Researcher: The site on our target, GrpE, is a long, greasy, largely helical surface edged with charges. How can a two-helix, 63-residue minibinder cover the grease while suiting the polar rim?

Target sequence: MKENDKEIDDYEATGTDSVDNGEIQEMPEDELARVKAELEAKTKEAAENYDRFLRSSADLENYKKRAEREKIDCIAFANENLLSEILPAIDNFERALSHANSETTLASLEQGVRLIIEQTWGVLKKYGLTEITALGERFDPSVHHAISHEETSDAPVGTVVREFQKGYMLKGRLLRPSMVAVAKEPEEKPAAH

Starting binder: MPSPDESQEELIAELIELMDQAKELLDDILSGDGKGAEELIEAAEELLEKIREFAAKVVEALS

Predicted structure:
């Protein structure tokens, strides 16, 4: 019932473990001291590694929080710039509308509406808005949306023959597809009227 | 939670829709297609109100 049995288990393999004066004594006390020192060293190493892991994990979490804050701030700044660039167009439109109270001022309203369209469009293009070319192109489902088909012999099957609504890309991402009619084969002549 | 990129794209898409309505109003003004000045002014007032509502949305998104 002695604990020696546990201590010696591989135990015969260590031929010098019980040396009287050797670096490793054959007596269990010298072997126990060496194993205990190794255990303490490994325990310390594990604790140090865990502390490094905890620090790295905290650093990563702090970086994530900072990166998210910076992203939010960047978007808020871009939205503020967008607003500040369209406010003059809104002001011009308001001024034109305040004068449009008779037929003699309808030309002023036209000019105001033109200005807001032109100024706002200029701002949108500055933000990376580009138009999708659709009319006359081969139908491309990645940037076009077919809402009808038109029988025609004037264009190849699958050609965009009408554009009902302009599509747009924003910084290379699809914002809105073009809404189009696509050519299809003319139907065979009906048998009767 | 939100993609701040998606929030900006939604605002821009809404602004494009407003500009489509402005183009329609301009076409109506230029065509003279049976609409009187009073009807066109009312349409312009409605468009301006929508644009003001859009501006308020952008301001709210800044806060």
């Amino acid at each position: 019932m002695k604990e020696n049995d546990k201590e010696i288990d591989d135990y015969e393999a260590t031929g010098t473990d019980s040396v009287d004066n050797g670096e490793i004594q054959e007596m269990p006390e010298d072997e126990l001291a060496r194993v205990k020192a190794e255990l303490e060293a490994k325990t310390k190493e594990a604790a140090e590694n865990y502390d490094r892991f905890l620090r790295s994990s905290a650093d990563l979490e702090n970086y994530k929080k900072r990166a998210e804050r910076e992203k939010i701030d960047c978007i808020a700044f871009a939205n503020e710039n967008l607003l500040s660039e369209i406010l003059p167009a809104i002001d011009n439109f308001e001024r034109a509308l305040s004068h449009a109270n008779s037929e003699t001022t309808l030309a002023s309203l036209e000019q105001g509406v033109r200005l807001i369209i032109e100024q706002t469009w200029g701002v949108l293009k500055k933000y990376g808005l580009t138009e999708i070319t659709a009319l006359g192109e081969r139908f491309d489902p990645s940037v076009h949306h077919a809402i009808s088909h038109e029988e025609t012999s004037d264009a190849p099957v699958g050609t965009v023959v009408r554009e009902f609504q302009k599509g747009y890309m924003l910084k290379g991402r699809l914002l809105r597809p073009s809404m189009v009619a696509v050519a299809k084969e003319p139907e065979e002549k009906p048998a009767a009227h | 939670m939100p993609s701040p990129d998606e929030s900006q794209e939604e605002l821009i898409a809404e602004l494009i829709e407003l500009m489509d309505q402005a183009k329609e109003l301009l076409d109506d003004i230029l065509s003279g297609d049976g609409k009187g000045a009073e009807e066109l002014i009312e349409a312009a007032e409605e468009l301006l109100e929508k644009i003001r509502e859009f501006a308020a949305k952008v301001v709210e998104a800044l806060s």

Modeller: Every structure and outcome I describe is computed, not measured. Residues numbered up to 63 are the binder's, and higher numbers are the target's. The template is the best design so far.

Researcher: The first trial combines Q8E, D20W and V58L. Gln8 grazes Asn79 and Tyr127, Asp20 pairs with Arg176, and Val58 contacts Asn79 and Leu83. How would you describe the impact on binding?

Modeller: Negative, most likely, and no reliable pose emerges. Tryptophan cannot keep the salt bridge, though any of the three could be responsible.

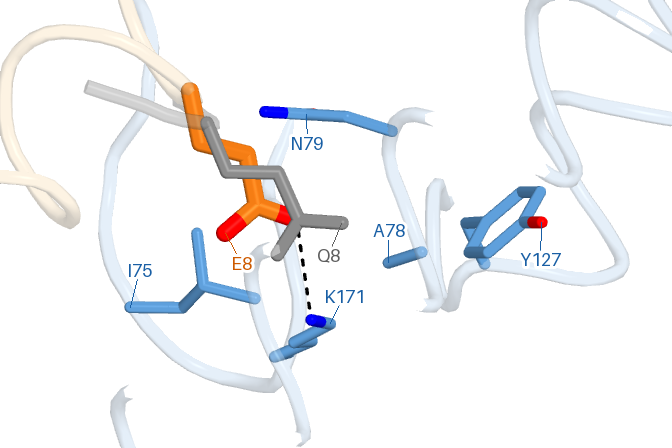
Q8E near Asn79, Tyr127 and Lys171, with the old side chain gray, the new one orange and target residues blue. Only one of the repeated predictions is pictured each time, with dashes for its possible hydrogen bonds; the discussion ignores those that don't recur across predictions.

Researcher: Ile12 contacts Leu124 and Leu170, Leu15 contacts Thr120 and Leu124, and Arg52 pairs with Glu94. Do I12V, L15F and R52K disrupt association?

Modeller: Yes, association is predicted to suffer, leaving the pose uncertain. Reshaping both side chains against Leu124 may spoil the fit.

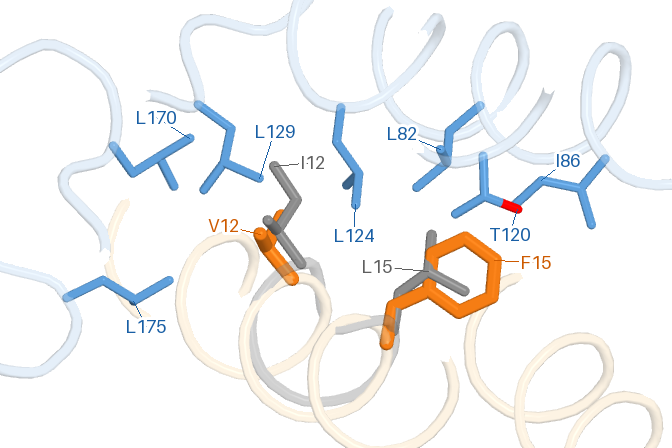
L15F and I12V near Thr120, Leu124 and Leu170.

Researcher: Predict the outcome of V58I alone, where valine meets Asn79 and Leu83.

Modeller: Complex formation is predicted to be unaffected. Isoleucine contacts Leu82 instead, apparently an even trade.

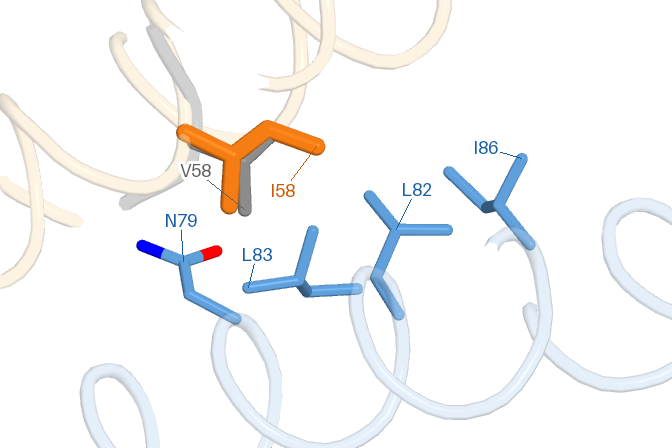
V58I near Asn79, Leu82 and Leu83.

Researcher: Met19 rests on Thr120, Leu25 brushes Val113, and Ile29 contacts Leu109 and Glu110. Should M19L, L25F and I29Q enhance or reduce affinity?

Modeller: I expect a large reduction, with no dependable pose. Polar glutamine may suit Leu109 poorly, but its effect isn't isolated.

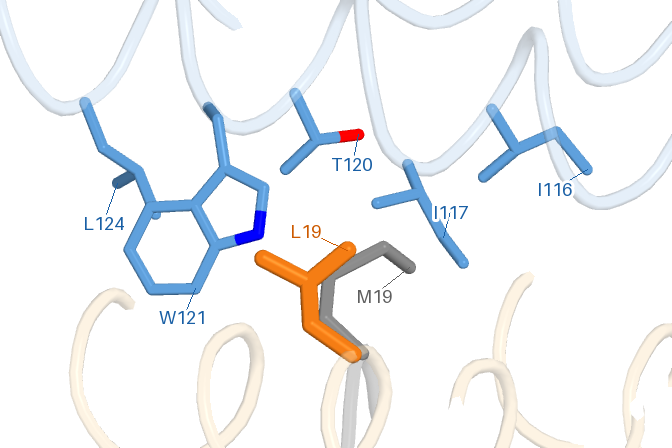
M19L near Ile117, Thr120 and Trp121.

Researcher: Leu62 lies against Ala76, Asn79 and Glu80. What is the impact of L62H?

Modeller: Positive, most likely, and this becomes the template. Histidine keeps Ala76 and Glu80, while Leu11 gains Asn79, Leu15 gains Ile86 and Met19 gains Ile117. A polar ring plausibly suits this partly acidic edge better.

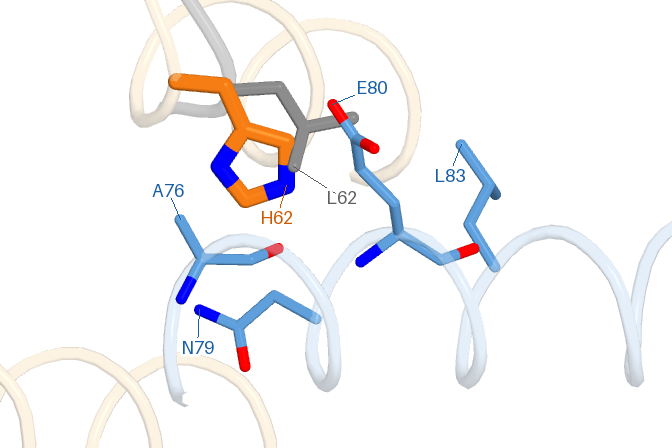
L62H near Ala76, Asn79 and Glu80.

Researcher: Leu26 contacts Glu110, Arg114 and Ile117, Ala37 touches Leu106, and Arg52 pairs with Glu94. Do L26Y, A37L and R52M disrupt association?

Modeller: No, association is predicted to improve, and all three enter the template. Tyr26 hydrogen-bonds to Glu110 and adds Val113, while Leu37 covers Thr105 and Leu106. Met52 only grazes Ile90, so the added coverage may outweigh the lost salt bridge.

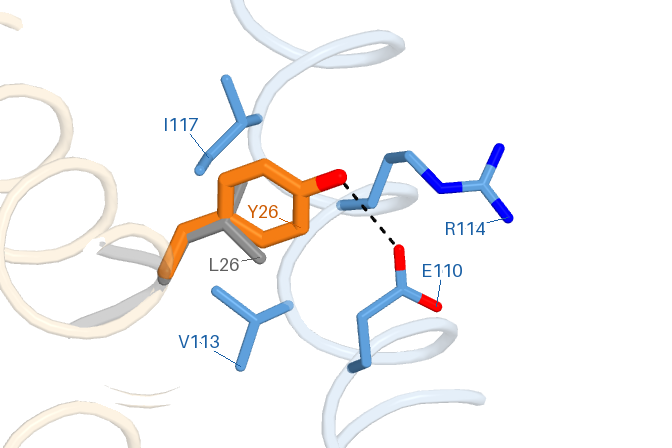
L26Y near Glu110, Val113, Arg114 and Ile117.

Researcher: Asp5 pairs with Lys71, Gln8 hydrogen-bonds to Asn79, Asp20 pairs with Arg176, and Leu48 contacts Phe93, Glu94 and Leu97. Predict the outcome of D5A, Q8I, D20N and L48F.

Modeller: Complex formation is predicted to be strongly disfavoured. Phe48 keeps the same partners and Ile8 contacts Ile75 and Asn79, but those salt bridges and the hydrogen bond vanish, which may explain the drop.

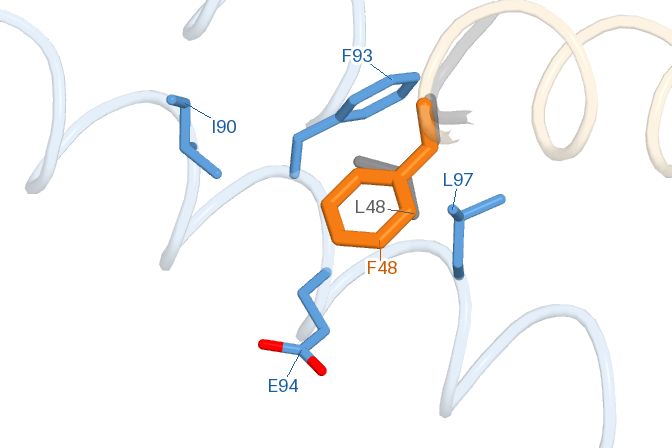
L48F near Phe93, Glu94 and Leu97.

Researcher: Leu11 rests against Asn79. Is L11H expected to enhance or reduce affinity?

Modeller: To reduce it. His11 and Ser7 hydrogen-bond to Asn79, but Gln8 loses its bond there and Ala55 leaves Leu83. The new bonds apparently don't compensate in this setting.

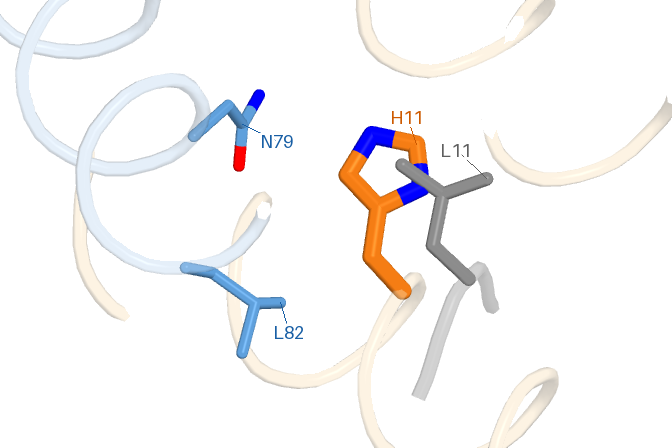
L11H near Asn79 and Leu82.

Researcher: Ala13 contacts Leu175, Leu30 grazes Glu110, Ile41 meets Thr104, and Ala55 touches Leu83. How do A13G, L30E, I41R and A55S affect binding?

Modeller: Negatively, most likely. Arg41 hydrogen-bonds to Thr104 and the Leu97 backbone, but Gly13 loses its contact, Ser55 hardly reaches Leu83, and Glu30 sits near Glu110. Lost packing and like-charge repulsion could both contribute.

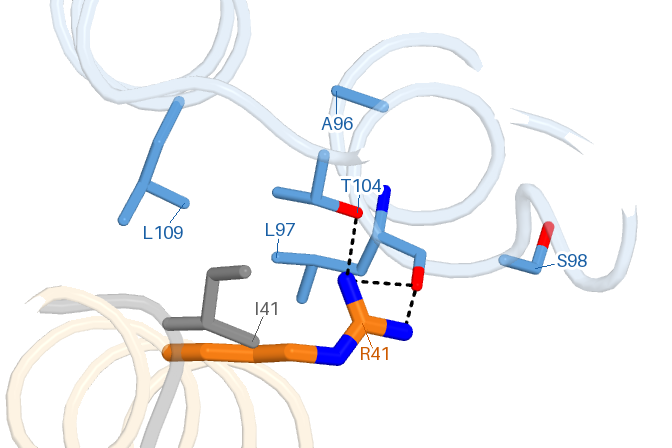
I41R near Leu97 and Thr104.

Researcher: Asp5 pairs with Lys71, Ile41 meets Thr104, Leu48 covers Phe93, Glu94 and Leu97, and Phe54 skims Ile86. Do D5L, I41V, L48S and F54V disrupt association?

Modeller: Yes, in the prediction. Ser48 hydrogen-bonds to Glu94 but gives up Leu97, Val41 only brushes Thr105 and Leu109, and Leu5 and Val54 lack steady partners. The smaller side chains probably leave greasy surface uncovered.

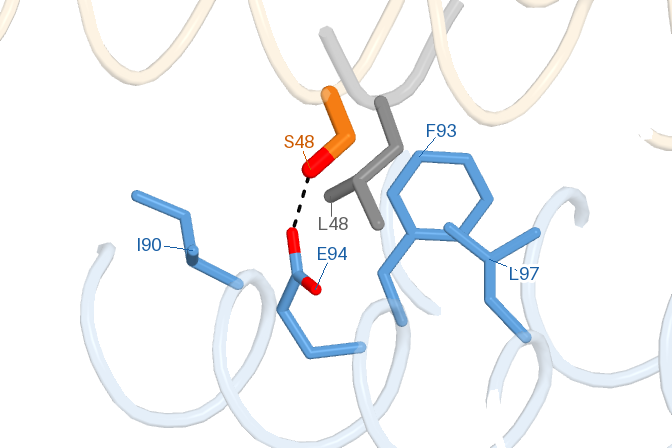
L48S near Phe93, Glu94 and Leu97.

Researcher: Ile16 contacts Trp121, Leu129 and Tyr168. Predict the outcome of I16V.

Modeller: Predicted complex formation is about the same. Valine loses Trp121 but keeps the others, which seems sufficient.

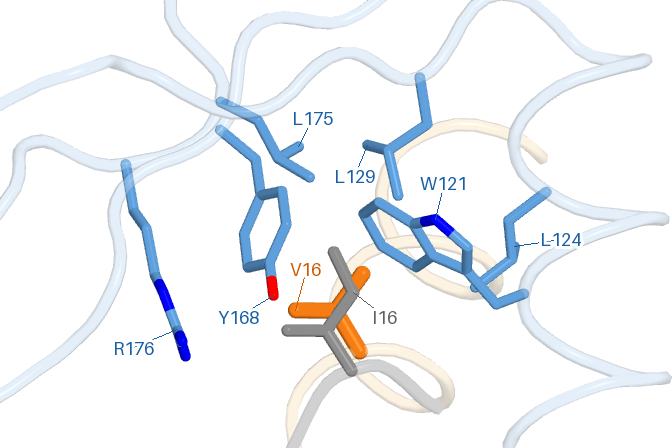
I16V near Trp121, Leu129 and Tyr168.

Researcher: Glu6 has no steady partner. Is E6M expected to enhance or reduce affinity?

Modeller: Neither. A backbone hydrogen bond to Asn79 appears, but that needs no particular side chain, and Pro4 loses Ile75.

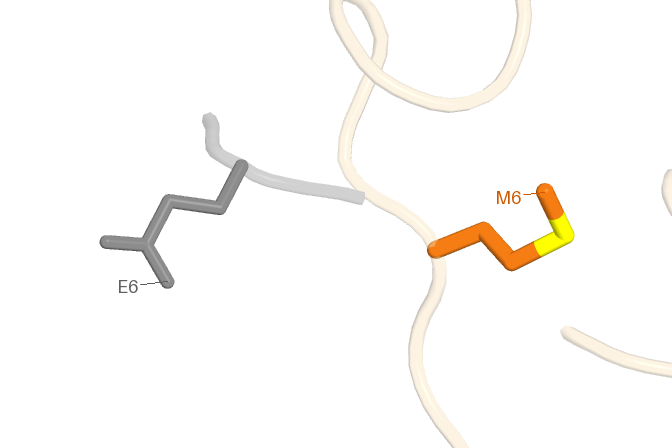
E6M, with the old binder laid onto the new pose and no target residue close enough to draw.

Researcher: Leu11 meets Asn79, Ile16 contacts Trp121, Leu129 and Tyr168, Ile51 touches Ile90, and Ala61 has no steady partner. What is the impact of L11H, I16V, I51F and A61D together?

Modeller: Positive, most likely, and all four join the template. Phe51 spans Ile90 and Ile116, Val16 trades Trp121 for Leu124, and His11 and Asp61 graze Asn79. Since neither L11H nor I16V helps alone, I suspect the ring's wider hydrophobic reach, though Asp61 or the combination could matter.

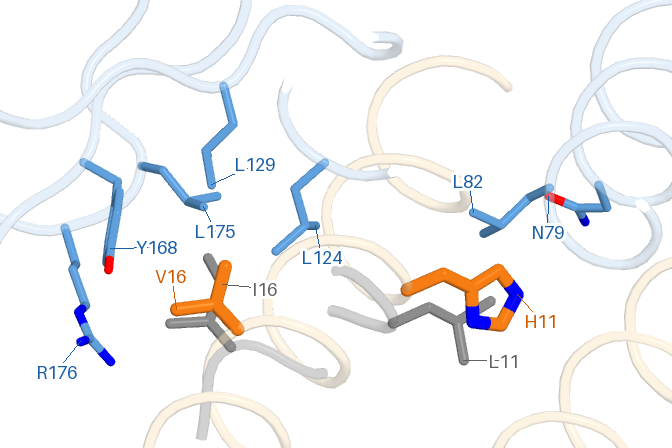
I16V and L11H near Asn79, Leu82, Leu124 and Tyr168.

Researcher: Gln8 contacts Tyr127, Met19 covers Thr120, Trp121 and Leu124, and Tyr26 hydrogen-bonds to Glu110 while contacting Val113, Arg114 and Ile117. Do Q8E, M19Y and Y26L disrupt association?

Modeller: No, predicted association is essentially unchanged, so the template stays. Glu8 pairs with Lys171 and Tyr19 adds Ile117, perhaps offsetting Leu26's loss of Glu110 and Val113.

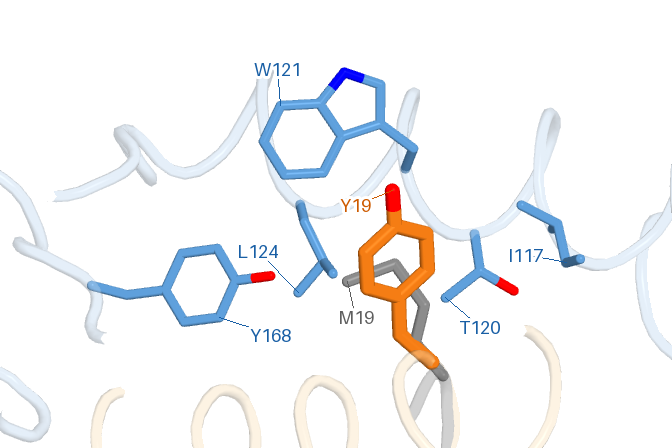
M19Y near Ile117, Thr120, Trp121 and Leu124.

Researcher: Met19 has those same partners, Ala22 touches Ile117, Leu37 covers Thr105 and Leu106, and Val59 meets Leu83. Predict the outcome of M19I, A22F, L37A and V59I.

Modeller: Complex formation is predicted to be heavily disfavoured. Phe22 adds Phe93 and Ile116, and Ile59 keeps Leu83, but Ile19 and Val16 lose Leu124, Ala37 loses Thr105, and Leu47 loses Phe93. The bulky ring may be displacing other packing.

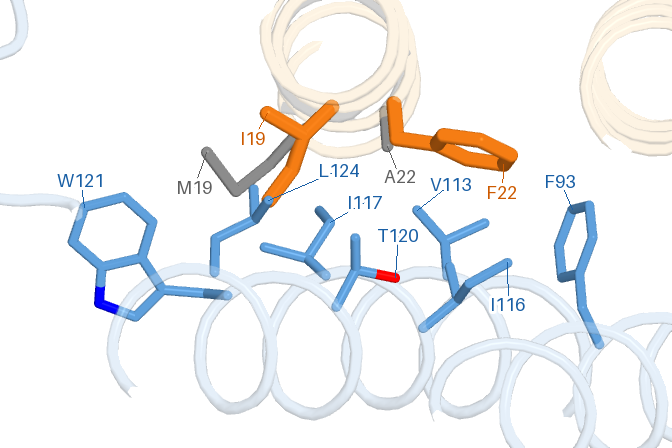
M19I and A22F near Phe93, Ile116, Ile117 and Leu124.

Researcher: Glu9 contacts Leu170 and Leu175, Met19 covers Thr120, Trp121 and Leu124, and Val58 meets Asn79 and Leu83. Should E9D, M19Y and V58I enhance or reduce affinity?

Modeller: I expect neither. Asp9 gives up Leu175 but pairs with Lys171 and Arg173, Tyr19 adds Ile117, and Ile58 swaps Leu83 for Leu82. The contacts don't explain why nothing is gained.

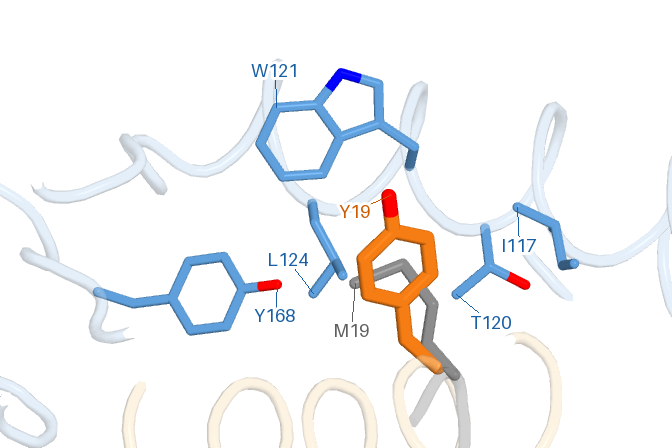
M19Y near Ile117, Trp121 and Tyr168.

Researcher: Asp5 now lacks a steady partner, Leu48 covers Phe93, Glu94 and Leu97, Phe51 spans Ile90 and Ile116, and Ala55 grazes Leu83, Leu87 and Ile90. How do D5N, L48M, F51R and A55M affect binding?

Modeller: Very negatively, most likely, with no trustworthy pose. Burying arginine among isoleucines is a plausible cause, though not an isolated one.

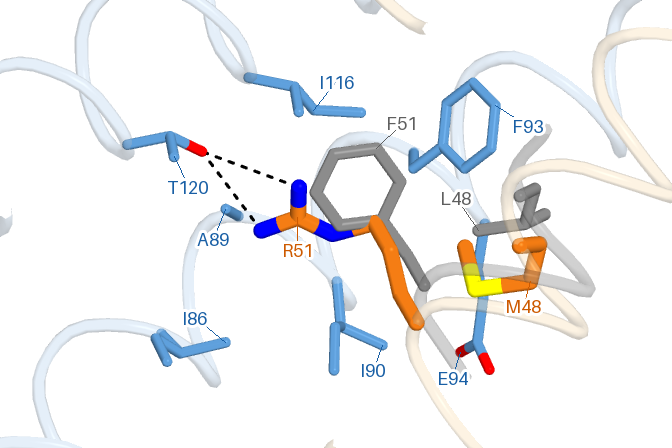
L48M and F51R near Ile90, Phe93 and Ile116.

Researcher: Which design comes out best overall?

Modeller: The template carrying L11H, I16V, L26Y, A37L, I51F, R52M, A61D and L62H. Its predicted binding is far better than the start's, with a confidently modelled interface.

Final binder: MPSPDESQEEHIAELVELMDQAKELYDDILSGDGKGLEELIEAAEELLEKFMEFAAKVVEDHS

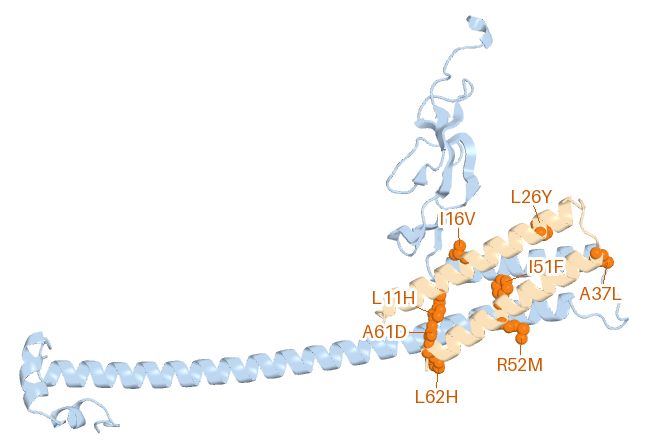
The final complex, with the target pale blue, the binder pale orange and the changed side chains as orange spheres.

Researcher: What does this target want from a binder?

Modeller: The predictions favour continuous hydrophobic cover. On the first helix, Ile12, Leu15, Val16 and Met19 surround Leu124, with tyrosine apparently tolerated at 19, and Ile29 covers Leu109. On the second, Leu37 meets Leu106, Leu48 meets Phe93 and Leu97, Phe51 spans Ile90 and Ile116, and valine or isoleucine serves at 58.

At the rim they favour His62 by Ala76, Asp20 paired with Arg176, and Tyr26 bonded to Glu110, although leucine at 26 can be accommodated.

They suggest avoiding charge at 51, an acid at 30, bulk at 22, and small polar replacements for hydrophobic anchors. Those cautions come from grouped substitutions and remain inferences. Extra hydrogen bonds and salt bridges are no guarantee of better predicted binding, especially when packing is lost.